Mutating a nanobody against the mRNA interferase HigB

The target was the mRNA interferase HigB from Planctomycetia, possibly a single domain of it.

Target sequence: MRIISKKRLQQFWESRKVDSEIAERDFSAWYKLAINTDWANFGALKQTFGTADQVGNCVVFDVGNNRFRLIGRVNYVQGIVYVLKAMDHREYDKKVWIANCGCNSPPPKPPSKLKKERPKDTPPARGQKKGK

Starting nanobody, numbered sequentially along its chain: QVQLQESGGGLVQAGGSLRLSCAASGSISSLTAMGWYRQAPGKLRELVAAIYSNGNEIYADSVKGRFTISRDNAKNTVYLQMNSLKAEDTAVYYCNAKDFNDEGLEDYWGQGTQVTVSS

In silico complex, binder last:
């Protein structure tokens, strides 16, 4: 999968006061798995991340054995994971991220134009339809 | 391909000071962090201090208030100012650099410099 954007992962661990090094290792391990895998659907994603949950339009990843959560949106057709928010378990349990990440909102309409914005060496796309 | 050159180690009396330097060279444009780890005989390597690309600094609890990390971006060099040195600071100090690129997180290590604190 292509990750948009890894910068949000880096910003999260660089902002941590006590556990920056732990967050860096945990999220970089997640990133490494994600860039080396191509998921056709959520079932395939769960083969890589068995504790992942679907919450509306969001996929919730367990990062670092319950230390952290990563909220993403996955476009399986284009092979993209959109990084929406990274947080610790305390912030996750407040559930504010459900609204703030738009997890219960309808997906945006697909753009009317087709985009060939896959990086080179991106795994083959699943299906032909944009936006799913 | 990052090379790290450490300097500034040596023998110092307890309560004294040392300044370590580490210069990075090679493919350094994407480095996201530089810092210092140490390993004493019979112990695991531990973080001492690091500085991230955004300027944030982290320190091990055992060195907070005594050690200061700094960076000269023009020289791609990180410094560790070590004050109020104790015998327990005796270790080999390793420079570390991290590169979080599109292939993932990569670590680079110096060869280490000995710091010995005599009582």
């Amino acid at each position: 999968m292509r990750i948009i954007s890894k910068k949000r992962l880096q910003q999260f661990w660089e902002s941590r006061k006590v556990d920056s090094e732990i967050a860096e290792r945990d999220f970089s391990a997640w990133y490494k798995l994600a860039i080396n895998t191509d998921w056709a659907n959520f079932g395939a994603l769960k083969q890589t991340f068995g504790t992942a949950d679907q919450v509306g339009n969001c996929v919730v990843f367990d990062v670092g054995n319950n230390r952290f959560r990563l909220i993403g949106r996955v476009n399986y057709v284009q092979g993209i994971v959109y990084v929406l928010k990274a947080m610790d378990h305390r912030e996750y349990d407040k559930k504010v991220w459900i609204a703030n990440c738009g997890c219960n909102s309808p997906p945006p309409k697909p753009p009317s134009k087709l985009k060939k914005e896959r990086p080179k060496d991106t795994p083959p796309a699943r299906g032909q339809k944009k936006g799913k | 391909q990052v090379q790290l050159q450490e300097s500034g180690g040596g023998l110092v009396q307890a309560g004294g000071s040392l300044r370590l330097s580490c210069a990075a060279s090679g493919s350094i444009s994407s480095l996201t962090a530089m810092g210092w780890y140490r390993q004493a005989p019979g112990k695991l390597r531990e973080l001492v201090a690091a500085i991230y690309s955004n300027g944030n600094e982290i320190y091990a609890d055992s060195v907070k208030g005594r050690f200061t990390i700094s960076r000269d971006n023009a020289k791609n060099t990180v410094y560790l100012q070590m004050n109020s040195l104790k015998a327990e600071d005796t270790a080999v100090y390793y420079c570390n650099a991290k590169d979080f690129n599109d292939e993932g997180l990569e670590d680079y290590w110096g060869q280490g410099t000995q710091v010995t604190v005599s009582s």

All structures and binding effects described here were predicted by computation, and none was measured.

Design 1. Y52D, F100L and G104F: predicted binding deteriorated sharply versus the baseline, which was the starting nanobody. In that baseline, Y52 of CDR2 lay against target E14 and S20. F100 of CDR3 packed against target K6, Q10, W13 and Y31 and hydrogen-bonded to K6 through its backbone, while G104 only grazed target Y31 and I35. The mutant could not be placed reliably on the target, so its contacts were unknown. Plausible costs included losing two aromatic rings, bringing a carboxylate near target E14 and adding bulk at a glycine. The mutations were discarded.

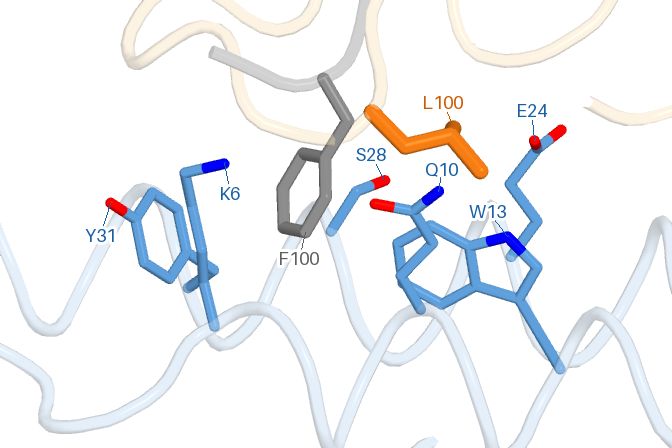
F100L among target K6, Q10, W13 and Y31, with the variant overlaid on the earlier pose, the old side chain in gray, the new one in orange and target residues in blue. Only one of the repeated predictions is pictured each time, with dashes for its possible hydrogen bonds; only those that persist from model to model count as bonds in the text.

Design 2. Where F100I, N101W and D102W were made, the binder's predicted affinity fell steeply, and the baseline was kept. Besides the contacts of F100, this stretch of CDR3 had offered a backbone hydrogen bond from D102 to target Y31, with N101 brushing target K6 and Y31. No dependable binding mode emerged for the mutant. Isoleucine lacks the flat face of phenylalanine, and two adjacent tryptophans may have been too large for a loop lying so close to the target.

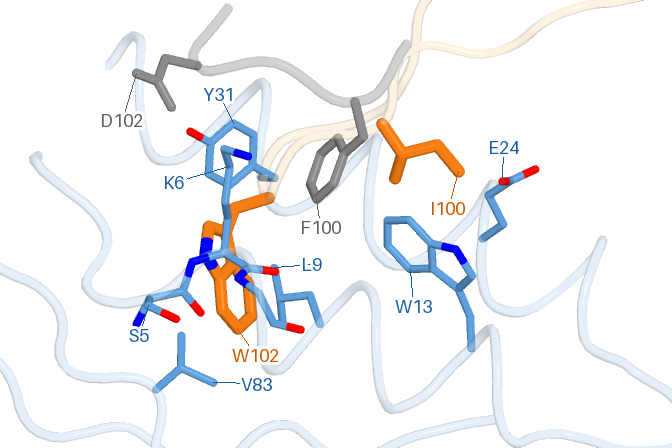
F100I and D102W, overlaid on the earlier pose, near target K6, L9, W13 and Y31.

Design 3. The binder bearing N54K, F100Q and E103W was predicted to underperform the baseline badly and was dropped. N54 of CDR2 had rested against target E14, and the backbone of E103 in CDR3 had hydrogen-bonded to target K32. The mutant's position on the target was uncertain. Lysine might seem a good partner for E14, but any benefit was hidden in this combination. Glutamine at 100 offered a polar amide to target W13 and Y31, which probably suited them less than a hydrophobic ring.

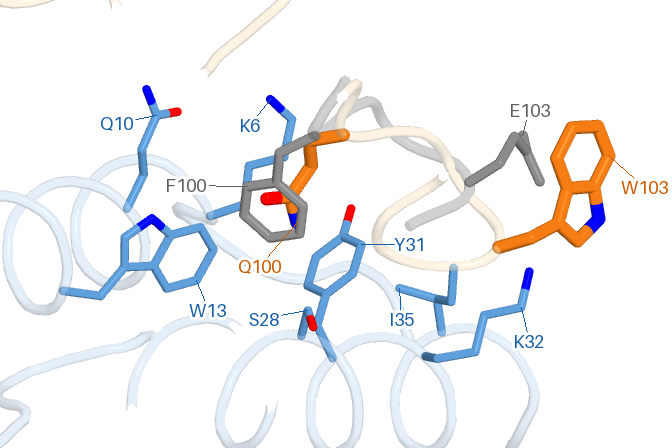
F100Q and E103W, overlaid on the earlier pose, near target W13, Y31, K32 and I35.

Design 4. N56R and E103D: modelled binding improved over the baseline. In CDR2, N56 had hydrogen-bonded to the backbone of target E14. The longer arginine kept that bond, reached the backbone of R16 and K17 in the adjoining target loop, and packed against K17. Arginine carries several hydrogen-bond donors, which suit exposed backbone carbonyls. D103 retained the backbone bond to target K32. Elsewhere, binder S53 lost its hydrogen bond to target E14, and binder N54 lost its packing there. The new loop contacts offered the likeliest explanation for the gain, although neither mutation was tested alone. Both entered the new baseline.

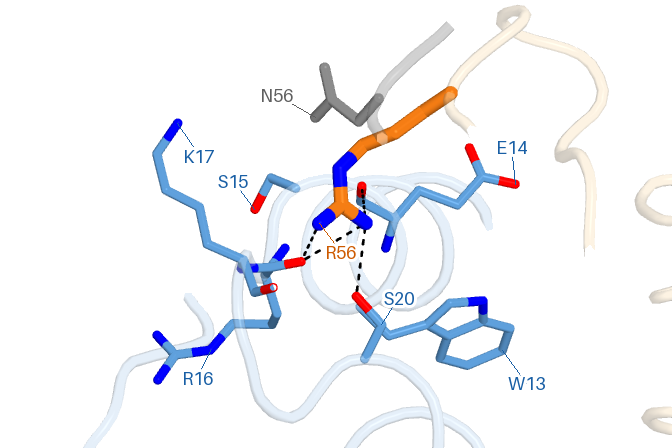
N56R beside target E14, R16, K17 and S20.

Design 5. With S53L and N54Q in place, predicted affinity dropped far below that of the baseline, which was retained. These CDR2 residues had made only faint contact, S53 with target Q10 and E14, and N54 with target E14. Even so, the mutant had no trustworthy placement. Such light contacts did not explain the size of the loss. Small polar residues may have been needed to shape the CDR2 turn or to fit beside the target helix.

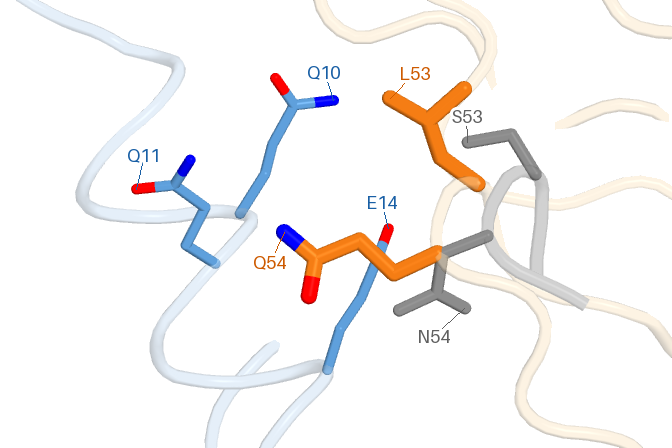
S53L and N54Q near target Q10, Q11 and E14.

Design 6. The binder carrying N54T, F100Q and N101T performed much worse than the baseline in the prediction and was set aside. Both asparagines had been marginal contacts, whereas F100 had been surrounded by target K6, L9, Q10, W13 and Y31. The mutant's binding mode was unresolved. Removing that well-enclosed ring was the most obvious suspect, but position 54 had changed too, as it had in design 3.

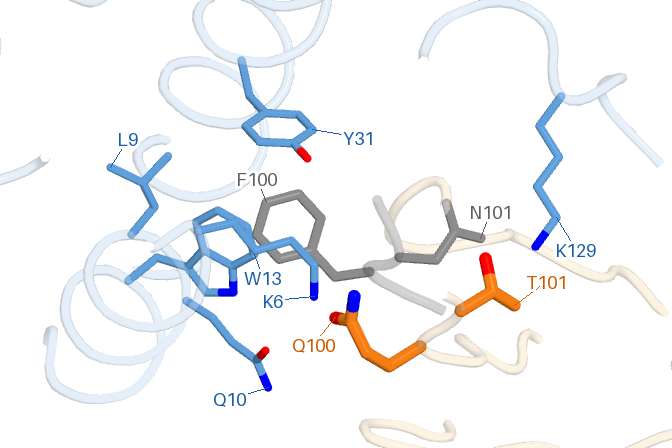
F100Q and N101T, overlaid on the earlier pose, near target K6, L9, Q10, W13 and Y31.

Design 7. D103N, L105Y and D107K: computed binding weakened greatly versus the baseline, and none of these CDR3 mutations was kept. D103 had supplied the backbone bond to target K32, L105 had packed against target E24 and S28, and D107 had lacked a stable contact. No convincing complex was obtained. The mutations removed two negative charges and added a positive one, perhaps a poor match for a site containing target K6, R25 and K32. Tyrosine may also have crowded the space that leucine occupied.

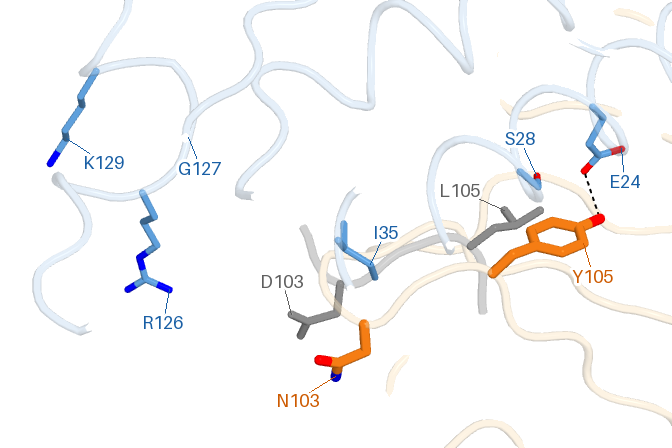
L105Y and D103N with target E24, S28 and I35.

Design 8. Where I58V and Y108S were introduced, predicted affinity declined, so the baseline stood. I58 of CDR2 had packed against target S20, but valine, one carbon smaller, scarcely reached it. Binder Y52 gained a hydrogen bond to S20, which evidently did not compensate. Position 108 in CDR3 had no lasting target contact as either tyrosine or serine. Looser packing at 58 was therefore the simplest reading, though an effect of Y108S on the loop's shape remained possible.

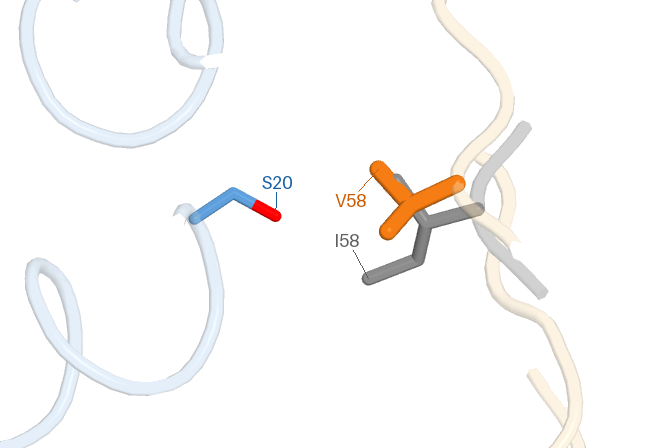
I58V next to target S20.

Design 9. The binder bearing E106I and D107E was predicted to perform about like the baseline and did not replace it. Neither CDR3 position held a steady contact with the target before or after mutation. Binder Y52 lost packing against target W13, with little apparent consequence. The result was consistent with two side chains that lay outside the interface in this pose.

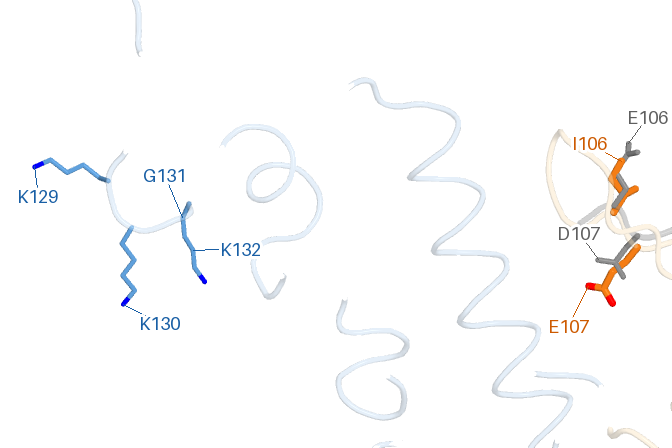
E106I and D107E with target K129, K130, G131 and K132.

Design 10. F100L and D102T: predicted binding was far poorer than in the baseline, and the pair was rejected. In the baseline, F100 had filled the patch around target L9, W13 and Y31, and the backbone of D102 had bonded to Y31. The mutant could not be positioned with confidence. Leucine preserved hydrophobicity, so the loss suggested that the size and flatness of the ring mattered as well. However, threonine also removed a negative charge and introduced a branch beside the backbone, either of which could have contributed.

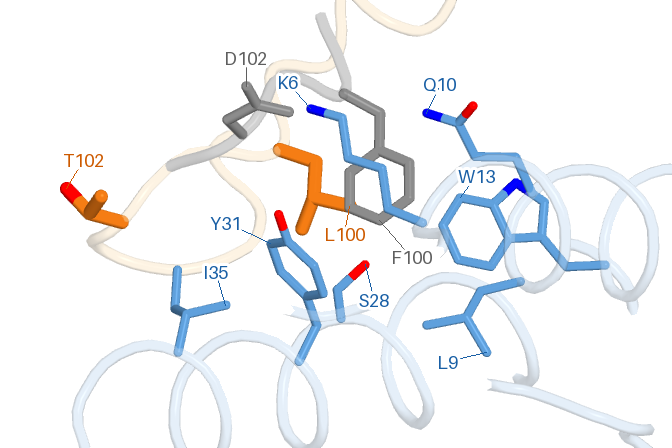
F100L and D102T among target K6, L9, W13, Y31 and I35.

Design 11. When N54E and R56W were made, modelled affinity fell heavily, leaving the baseline unchanged. Binder N54 had lightly touched target E14, while binder R56 had bonded to the backbone of target E14, R16 and K17. The prediction gave no clear placement for the mutant. Tryptophan, rigid and with a single side-chain donor, was unlikely to reproduce that network. Glutamate at 54 may also have been repelled by target E14.

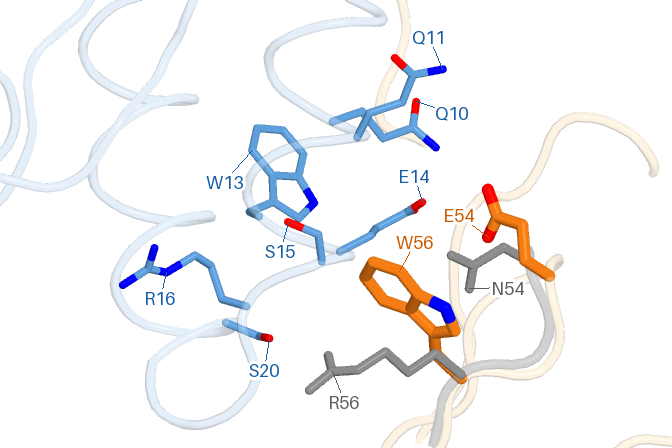
R56W and N54E, overlaid on the earlier pose, near target E14, S15, R16 and S20.

Design 12. The binder bearing K98R, N101T and D107E was predicted to outperform the baseline by a wide margin. In CDR3, R98 preserved the packing and salt bridge that lysine had made with target E24, although it came close to the like charge of target R25. E107 formed a salt bridge with R25, where aspartate had made no steady contact. T101, like asparagine, only skimmed target K6 and Y31. Binder Y37, in the framework, gained a hydrogen bond to target R25, and binder Y52 gained bonds to target E24 and the backbone of E21. Binder L105 lost its packing on E24. D107E had produced no bridge in design 9, so its value probably depended on its neighbours, with R98 and E107 together complementing the target's adjacent opposite charges. All three mutations were carried into the new baseline.

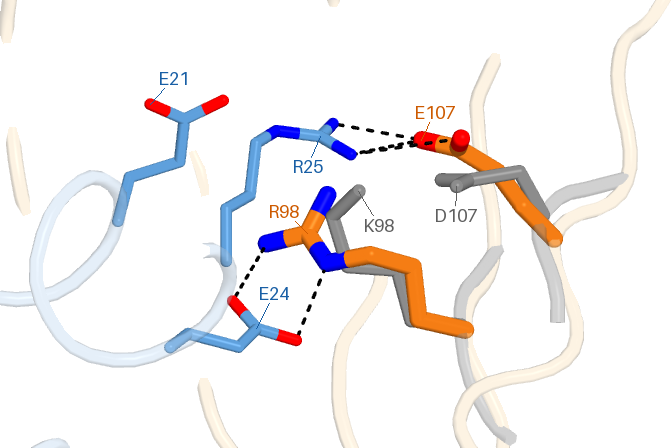
K98R and D107E with target E21, E24 and R25, the old binder overlaid on the new pose.

Design 13. R56N and E57I: predicted binding strengthened relative to the baseline. By this stage, binder R56 had been bonding to the backbone of target R16 and K17 and packing on K17, but no longer bonding to E14. The restored asparagine bonded to the backbone of target E14 and R16, packed against E14 and added a hydrogen bond to target S20. Next door in CDR2, I57 grazed target K17, where glutamate had made no steady contact, and binder N54 gained a bond to the backbone of target E14. Read alongside design 4, this suggested that either arginine or asparagine could serve at 56, depending on the surrounding residues. The share owed to E57I was unknown. Both mutations joined the baseline.

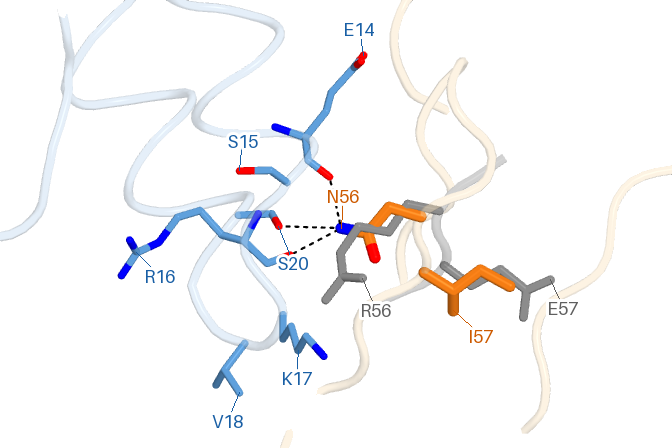
R56N and E57I beside target E14, R16, K17 and S20.

Design 14. Where S53Y, N54L and F100I were made, the binder's expected affinity dropped sharply, and the baseline was kept. Binder S53 had hydrogen-bonded to target E14, and binder N54 had packed against E14 and bonded to its backbone. F100 had lain against target K6, W13, S28 and Y31. The mutant had no reliable binding mode. Bulkier, more hydrophobic residues probably disrupted the polar contacts of CDR2 just as CDR3 lost its central ring.

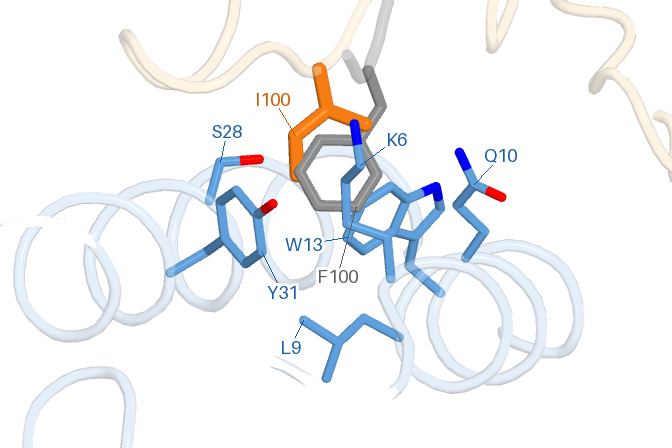
F100I among target K6, L9, W13, S28 and Y31.

Design 15. The binder carrying A33H and E107D fell far short of the baseline in predicted binding and was not adopted. Shortening E107 by one methylene group removed its salt bridge with target R25. H33 in CDR1, like alanine, made only slight contact with target E24. Binder T32 gained a hydrogen bond to E24, but binder Y37 lost its bond to R25, and binder Y52 lost packing against target W13 and E24. Glutamate's reach thus appeared important, though the larger histidine could also have displaced its neighbours.

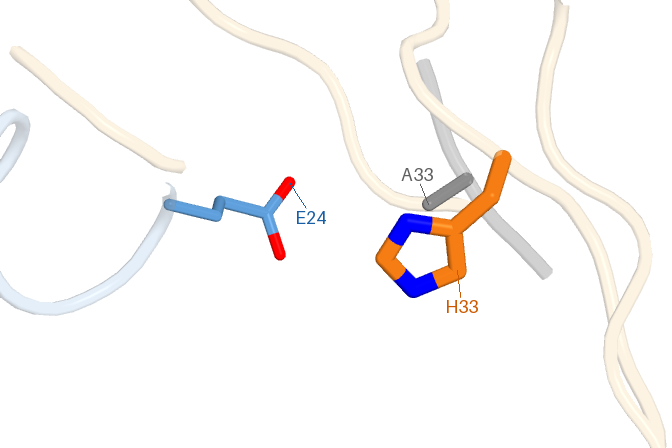
A33H next to target E24.

Design 13 was the best overall, with a confidently modelled interface and much better predicted binding than the start. It differed from the starting nanobody by E57I, K98R, N101T, E103D and D107E, position 56 having returned to asparagine.

Final sequence: QVQLQESGGGLVQAGGSLRLSCAASGSISSLTAMGWYRQAPGKLRELVAAIYSNGNIIYADSVKGRFTISRDNAKNTVYLQMNSLKAEDTAVYYCNARDFTDDGLEEYWGQGTQVTVSS

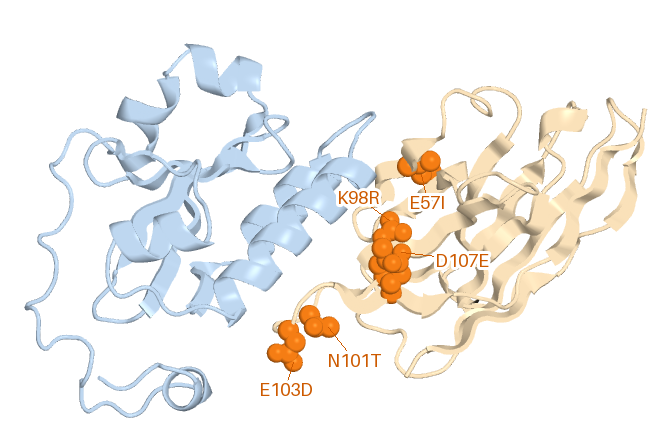
The whole final complex, with the target in pale blue, the binder in pale orange and the side chains that differ from the start as orange spheres.

For this target, the predictions favored phenylalanine at binder position 100, against target K6, W13, S28 and Y31. They also favored complementary charges in CDR3: R98 for target E24, the long acidic E107 for target R25, and D102, which formed a salt bridge with target K6 in the final model. Backbone bonds from binder 102 and 103 held target Y31 and K32, and binder L105 covered target S28.

In CDR2, the preferred arrangement was Y52 spread across target W13, E14, S20 and E24, followed by small polar S53 and N54 at target E14. Position 56 suited a flexible or compact hydrogen-bond donor for the target backbone, and isoleucine at 58 supplied packing against target S20 and E21. Framework Y37 and L47 also met target E21, with Y37 bonding to R25 as well.

The predictions argued against replacing F100 with leucine, isoleucine or glutamine, altering S53 or N54, crowding positions 101 to 105 with aromatic rings, and shortening or reversing the acid at 107. Because every design changed several residues, these preferences remained inferences from combinations.